Biochemist: How does this 76-residue minibinder sit on its target, a bacterial glycosyltransferase 2-like domain-containing protein?

Target: MSAPRVGLCLLTFNELEGCRRDVPLLPLKEFDEVFCVDGGSKDGTGDYLKSLGIPVHVQPRRGLAAAYVHAARMAKADALVVFFPKGTVPVSTVSDIRKALLAGPDLVAASRNMPGGRNEEDEGWPRPRKWFVQGLGLLLALLWRREGVYLTDVLHGIKGFRVEAFNRMKVEEEGHAVDLCMAARAYKLRVSRVEIPAVESPRFYGETHFKAVSAGSHLMAYLGREVLGLNPGCR

Starting binder: QDFFDDLDEDDLYDPDFFENLFDNPTPDDLREIAREFLEFFALAANRPNVTPEDKRELAAWMIEFGDDFAELARRQ

Backbone model:
């Protein structure tokens, strides 16, 4: 059986400054294809990537789940490495994910919460976001893990996956919990998986602006629907 | 629909969307999250394939999580 072809997909939305830092350093030649799925950036992100010879596909629906679905649809490779060029995670992480995919696993999670990884909360106390993500990881494993690796960072977007395995997960384009969905579905479908460490640094530009508690309740509501079999694509 | 009222459309594109959870949490926020976790863990703990080690890991996390939130509330 021949080695899988591995593509690199950049997921972007108004990340021009991150792209300027990361994209020149990305090891693009290691990949059998490189393309971008863009959320409809208005800050010049798309034009910049095109100027570097990277095809840019604007996702047809809004949201992060739609970006993943469109990336899988556009892929010609057997597997994708998904990377968010935000200047917060070393570009070498894409090489590590590619190597892990070539070793056989269908899903490679880049975890900030495992040995060798780094979470931005690790410098402080208390660490409620890390605890919440760890709690979700434990919960998903208790609910649906029957074998294989515990996923310690179920909300991190940087990952690698076989396109066929992703398609079996039946991620909804309109969904709002894609990373949690992929982790839960990986357990339920027995998708082979490994984790590799990811080192996260604080954002060097822009602001993060999420409403903390309502976002958490959204995730818990999604989980409740998944438990009850009320989310599309799940049995 | 109410679950989405607090979300900006641009938030849905941020790959680190959930990394900003708990910015400036209140004690009531922490109690609500803990209650939701306890409800789900009660469901999970009754699954036939849960091992004693799984239960111990869950208990350790619950203790550490609770200690962190209790200390945070005391500092307010």
């Amino acid at each position: 059986m021949s080695a899988p072809r591995v593509g690199l997909c950049l997921l972007t939305f108004n990340e021009l400054e991150g792209c300027r830092r990361d994209v020149p350093l990305l090891p693009l030649k290691e990949f059998d294809e490189v393309f971008c799925v863009d959320g409809g950036s208005k800050d010049g992100t798309g034009d910049y990537l095109k100027s570097l010879g990277i095809p840019v596909h604007v996702q047809p629906r809004r949201g992060l789940a739609a970006a993943y679905v469109h990336a899988a649809r556009m892929a010609k490779a057997d597997a994708l490495v998904v990377f968010f060029p935000k200047g917060t995670v070393p570009v070498s992480t894409v090489s590590d994910i590619r190597k892990a995919l070539l070793a056989g696993p269908d899903l490679v999670a880049a975890s900030r919460n495992m040995p060798g990884g780094r979470n931005e909360e690790d410098e402080g106390w208390p660490r409620p976001r890390k605890w919440f993500v760890q709690g979700l990881g434990l919960l998903l494993a208790l609910l649906w893990r029957r074998e294989g690796v515990y996923l310690t960072d179920v909300l991190h977007g940087i990952k690698g996956f076989r396109v066929e395995a992703f398609n079996r997960m039946k991620v909804e384009e309109e969904g709002h919990a894609v990373d949690l969905c992929m982790a839960a579905r990986a357990y339920k479908l027995r998708v082979s998986r490994v984790e590799i460490p990811a080192v996260e640094s604080p954002r060097f530009y822009g602001e993060t602006h999420f409403k903390a508690v309502s976002a958490g309740s959204h995730l818990m509501a999604y989980l409740g629907r998944e438990v009850l079999g009320l989310n599309p694509g799940c049995r | 629909q109410d679950f989405f009222d607090d979300l900006d459309e641009d938030d849905l594109y941020d790959p680190d969307f959930f990394e900003n959870l708990f910015d400036n949490p209140t004690p009531d926020d922490l109690r609500e999250i803990a209650r939701e976790f306890l409800e789900f863990f009660a469901l999970a703990a009754n699954r036939p394939n849960v091992t004693p080690e799984d239960k111990r890991e869950l208990a350790a996390w619950m203790i550490e999580f609770g200690d962190d939130f209790a200390e945070l509330a005391r500092r307010q």

Structural biologist: All the structures and outcomes here are computed predictions, not measurements. The binder's first helix sets Y13 against target loop residues F13, G39, Q59, R62 and G63, while its second reaches target R129 and F132. Helix 3 lays F37, F40 and F41 along a hydrophobic surface that includes target L136, L139 and M220, and helix 4 rests W61 on target W131. This design is our first baseline.

Biochemist: True or false: the binder substitution F17V changes binding very little.

Structural biologist: False; predicted binding improves. In helix 2, F17 lies against target F210 and A215, whereas valine has no consistent partner. Elsewhere, binder F3 gains A215, and binder E9 moves from target R62 to F13. The smaller side chain may let its neighbours settle better. F17V becomes the baseline.

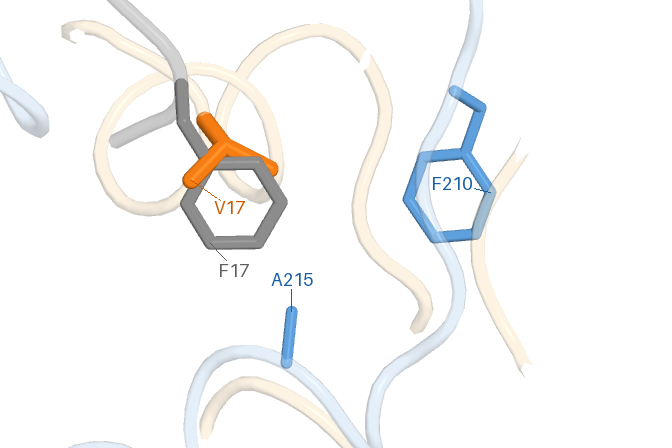
F17V with target F210 and A215, showing the old side chain in gray, the new in orange and target residues in blue. Throughout, dashed lines are the polar contacts of just the one model drawn; the discussion ignores those that don't recur across predictions.

Biochemist: Does binding get worse or better with D10L?

Structural biologist: Worse, the prediction says. In helix 1, D10 only grazes target F13 and N14. Leucine sits more fully on F13, but binder E9 loses that ring, and binder Y13 loses its hydrogen bond to the target G39 backbone. The hydrophobic gain seems to come at its neighbours' expense.

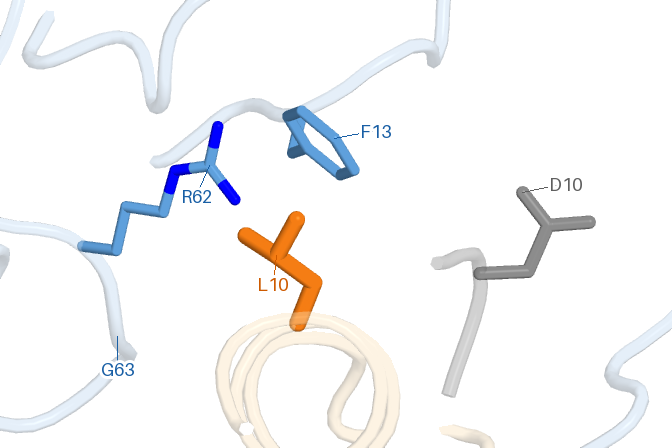
D10L near target F13, R62 and G63, with the old binder overlaid on the new pose.

Biochemist: Explain briefly how E9V+V50L changes binding.

Structural biologist: It sharply erodes predicted binding. In the baseline, E9 in helix 1 leans on target F13, and loop residue V50 brushes target L142. The variant cannot be placed reliably, so contacts cannot explain the drop or divide the blame.

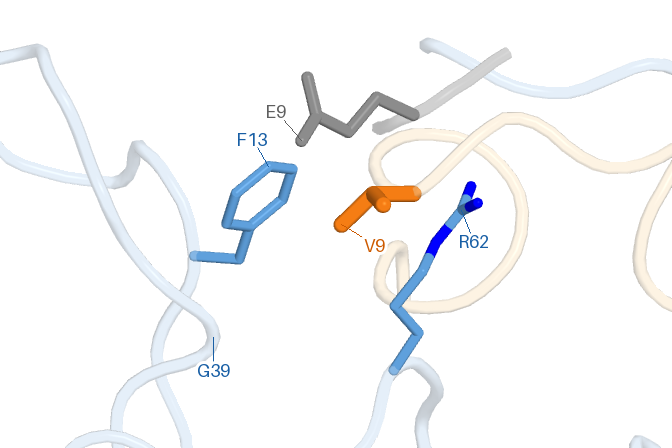
E9V with target F13, G39 and R62.

Biochemist: Is it true, as my colleague thinks, that Y13A binds more poorly than the baseline?

Structural biologist: Yes, the prediction agrees. The binder's tyrosine spans target F13, G39, Q59, R62 and G63 and hydrogen-bonds to the G39 backbone. Alanine just reaches F13 and G63, and the binder shifts. These loops apparently suit a broad ring with a polar tip.

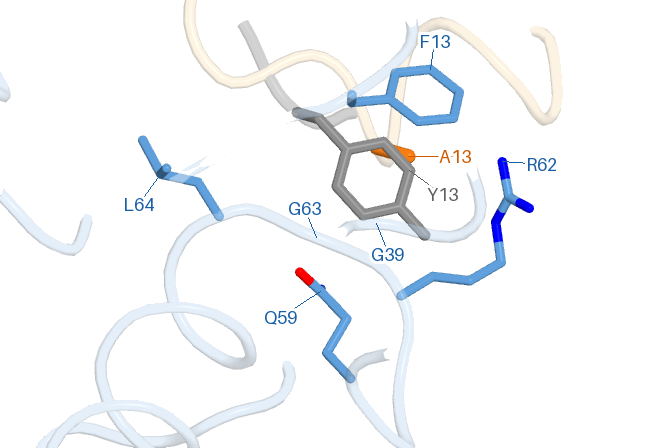
Y13A with target F13, G39, Q59, R62, G63 and L64.

Biochemist: If L12Q+P15K were built, would it beat the baseline?

Structural biologist: Probably not; it is predicted to fall short. Glutamine keeps L12's contacts from helix 1 to target R62 and G63. In the following loop, lysine trades proline's nonpolar contacts with target L64 and F84 for a salt bridge to E200. The binder moves, perhaps for want of proline's rigidity, though either substitution could be responsible.

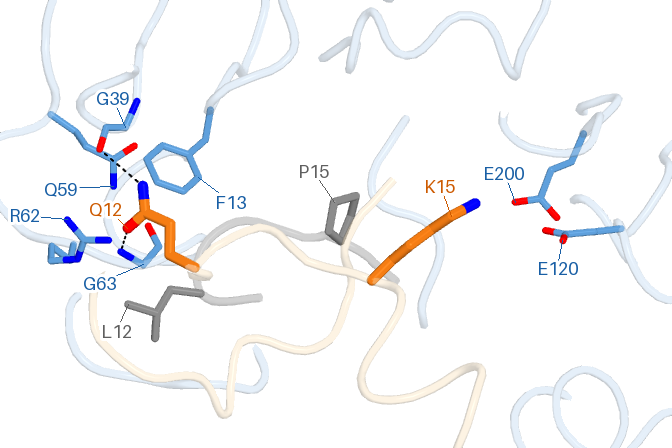
L12Q+P15K with target residues including R62, G63 and E200.

Biochemist: True or false: E9Y makes little difference to binding.

Structural biologist: False; predicted binding deteriorates greatly. Glutamate rests on target F13, while the tyrosine variant has no dependable placement to interpret. Together with E9V+V50L, this suggests that binder position 9 prefers a flexible acid, perhaps because target R62 is nearby.

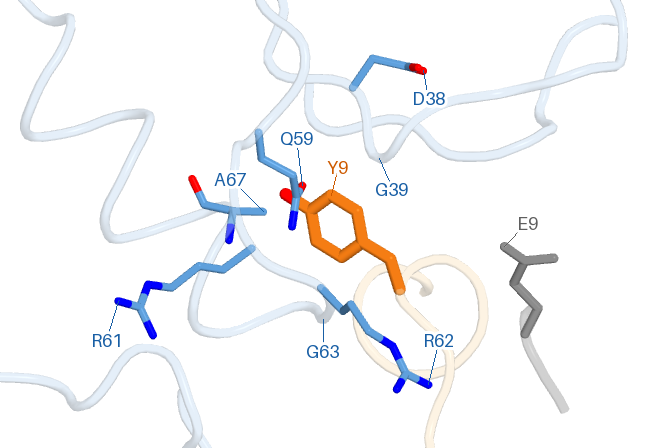
E9Y overlaid on the earlier design's pose, near target G39, Q59, R61 and R62.

Biochemist: Is binding better or worse with E19V+W61G?

Structural biologist: Much worse, as modelled. E19 in helix 2 forms a salt bridge with target R112, while W61 lies against target W131 and G135, hydrogen-bonding to the W131 backbone. Valine removes the charge; glycine removes the ring and may loosen helix 4. No trustworthy arrangement emerges, and the effects cannot be separated.

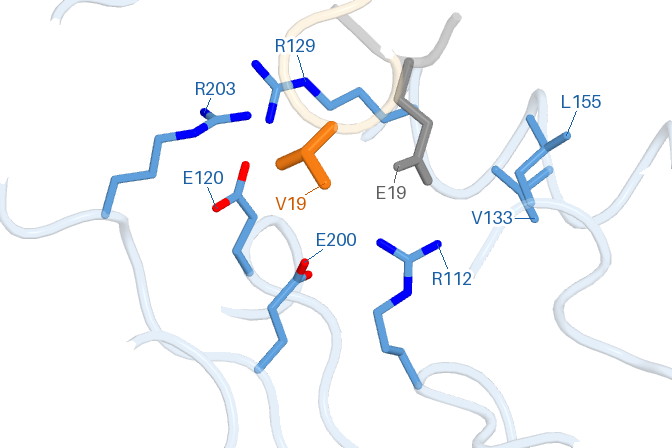
E19V overlaid on the earlier design's pose, near target R112, R129 and V133.

Biochemist: What does D8S+E57R do?

Structural biologist: It greatly boosts predicted binding. Binder loop position 8 makes no lasting contact with either side chain. In helix 4, E57 skims target L138, whereas arginine lies against both L138 and Y150, despite the like charge of target R145 nearby. Binder L30 and I33 also gain target W131. Arginine's reach is a plausible cause, but D8S may contribute. Both substitutions join the baseline.

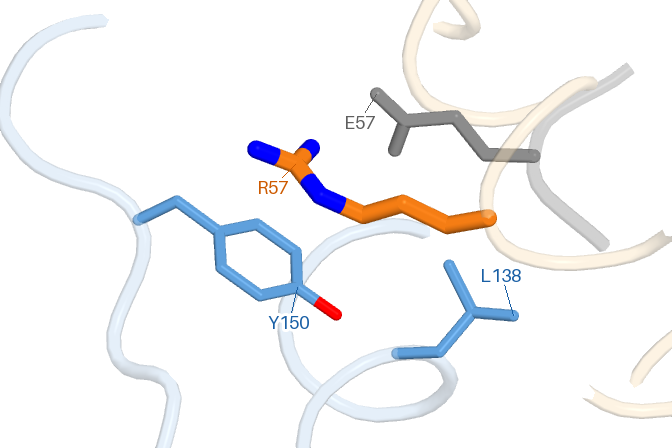
E57R with target L138 and Y150.

Biochemist: My colleague expects D54N to bind more poorly than this baseline. Is that so?

Structural biologist: Yes, far more poorly in the prediction. Both side chains touch target L142 from helix 4, so that contact doesn't explain it. Aspartate's charge may offset the closeness of binder R57 to target R145, which neutral asparagine could not do. Farther away, binder P25 and L30 lose target P128 and W131, respectively.

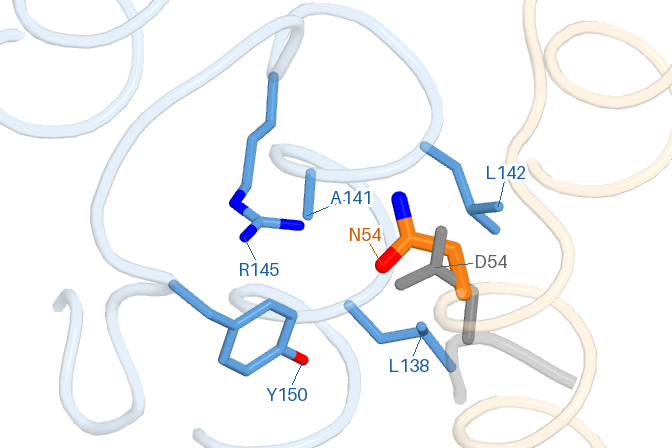
D54N with target L138, L142, R145 and Y150.

Biochemist: Would F4Y+Y13S, once built, outdo the baseline?

Structural biologist: Probably not; its computed binding is weaker. At binder loop position 4, tyrosine keeps target H176 and adds L64. Serine, however, gives up all of Y13's contacts, including hydrogen bonds to the target G39 and G63 backbones, and the binder repositions. The resemblance to Y13A points to the missing ring, although F4Y is not tested alone.

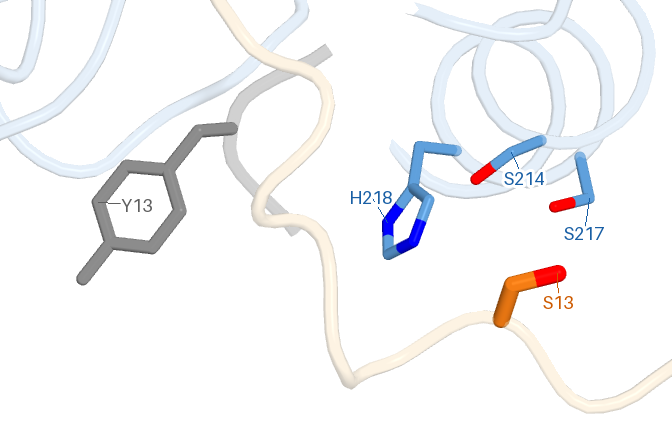
Y13S with target S214, S217 and H218, the old binder overlaid on the new pose.

Biochemist: True or false: F41S+E71P leaves binding nearly unchanged.

Structural biologist: False; modelled binding declines. F41 in helix 3 nestles against target L138, L139 and L142, while serine scarcely reaches the last two. Proline loses E71's contacts with target W125 and P126 and may distort helix 4. Either that or the uncovered leucines could account for the decline.

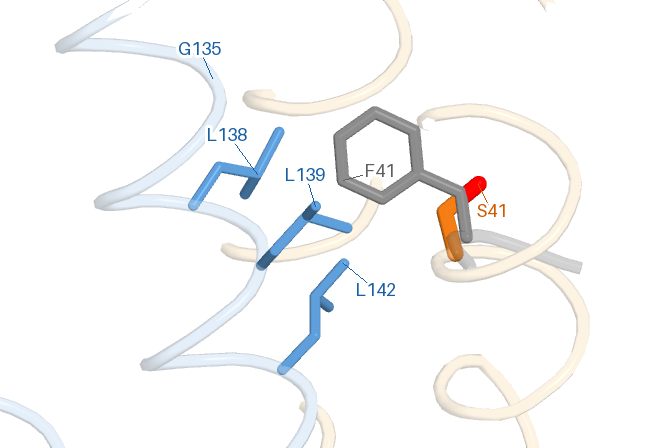
F41S with target G135, L138, L139 and L142.

Biochemist: Which way does binding go with F22M+E36M?

Structural biologist: It is predicted to get better. In helix 2, M22 keeps phenylalanine's contacts with target R129 and F132 and adds P128 and A212. In helix 3, M36 gives up glutamate's hydrogen bond to target S217, but still touches S217 and M220 and adds G216. Flexible, nonpolar methionine plausibly moulds to both surfaces. The pair shares the credit and joins the baseline.

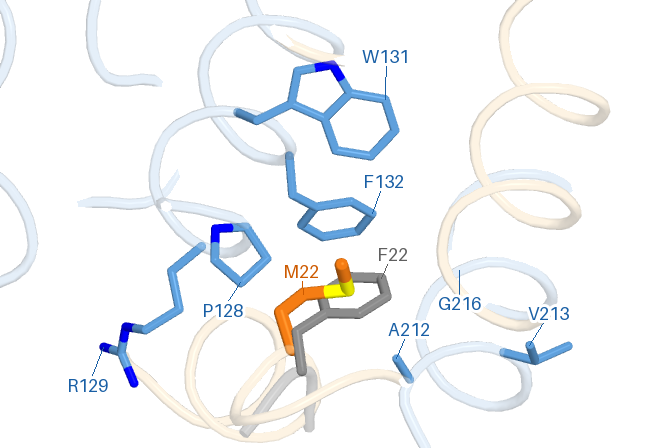
F22M with target P128, R129, F132 and A212.

Biochemist: Briefly, how does L12P+R47K affect binding?

Structural biologist: It severely weakens predicted binding. Binder L12 makes a backbone-to-backbone hydrogen bond with target L64; proline, which lacks an amide hydrogen and can strain helices, merely grazes target R62. In the loop after helix 3, lysine still touches target L143 but loses arginine's hydrogen bonds to the L142 and L143 backbones. The binder shifts, and either loss could matter.

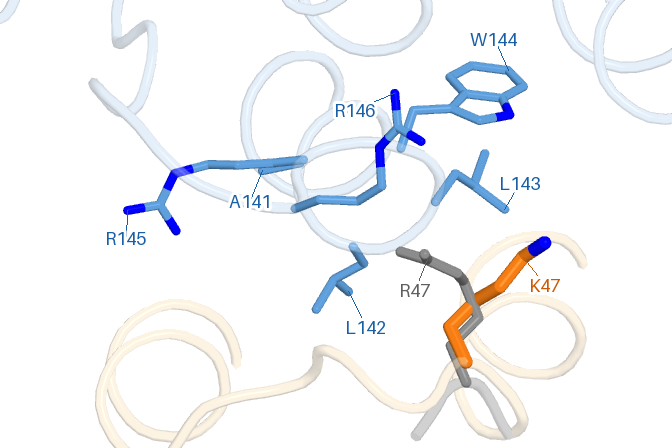
R47K with target L142, L143 and R146.

Biochemist: Does D11E+F18Y bind more poorly than the baseline, as my colleague suspects?

Structural biologist: No, predicted binding is comparable. In helix 1, D11 hardly meets target F210, while glutamate hydrogen-bonds to T208. In helix 2, tyrosine retains F18's contacts with target H176 and L219 and hydrogen-bonds to H218 and the H176 backbone. However, binder D6 and L7 lose target F210, and binder E9 loses a salt bridge to target R62. Gains and losses may cancel, and the baseline stays.

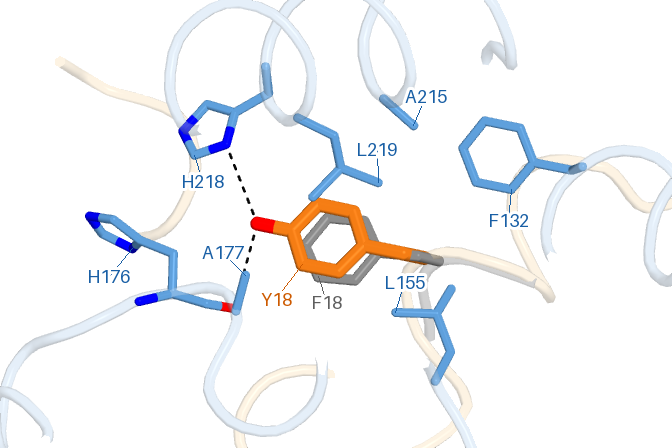
F18Y with target H176, H218 and L219.

Biochemist: Assuming D6Q were made, would it beat the baseline?

Structural biologist: Probably not; they are expected to be about even. Binder loop residue D6 rests on target F210, and glutamine touches it more lightly, suggesting that this contact matters little. D6 is retained.

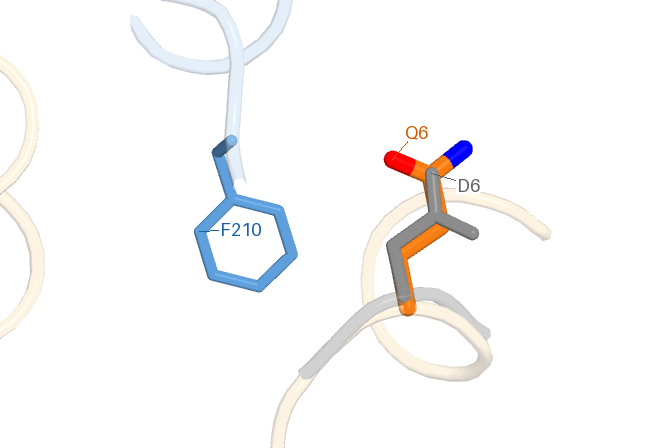
D6Q with target F210.

Biochemist: Which design comes out best overall?

Structural biologist: The one carrying D8S+F17V+F22M+E36M+E57R. It is predicted to bind far better than the start, with a confidently modelled interface.

Its sequence is: QDFFDDLSEDDLYDPDVFENLMDNPTPDDLREIARMFLEFFALAANRPNVTPEDKRRLAAWMIEFGDDFAELARRQ

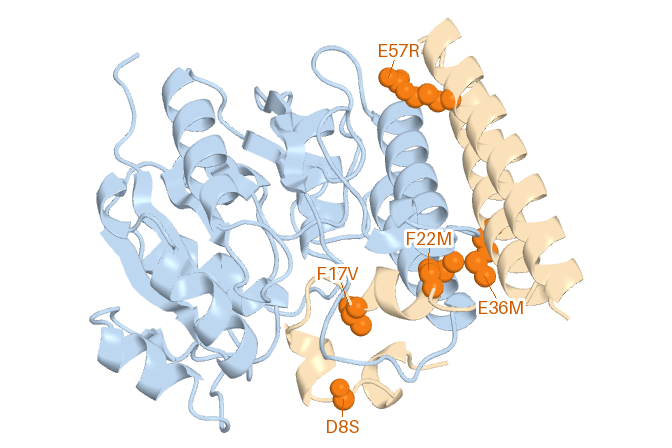
The final complex, with the target pale blue, the binder pale orange and side chains that differ from the start as orange spheres.

Biochemist: So what does this target want from a binder?

Structural biologist: The predictions favor broad hydrophobic coverage of its helices: binder F37, F40 and F41 over the leucines and M220, and W61 against target W131. They favor methionines at binder positions 22 and 36, and serine at 8 with arginine at 57, each supported only as a pair. At 17, valine fares better than phenylalanine despite contacting less.

Near the target's loops, they favor binder Y13 for its ring and hydrogen bonding, glutamate at 9, and probably a backbone at 12 free to pair with target L64. On helix 4, they prefer aspartate to its amide at 54.

They argue against shrinking binder Y13, neutralizing D54, or placing tyrosine at 9 or leucine at 10. Paired substitutions also caution, less specifically, against prolines in helices, stripping the rings from 41 or 61, and replacing P15, E19 or R47. Positions 6, 11 and 18 appear to tolerate modest changes, but extra hydrogen bonds or salt bridges do not by themselves ensure better predicted binding.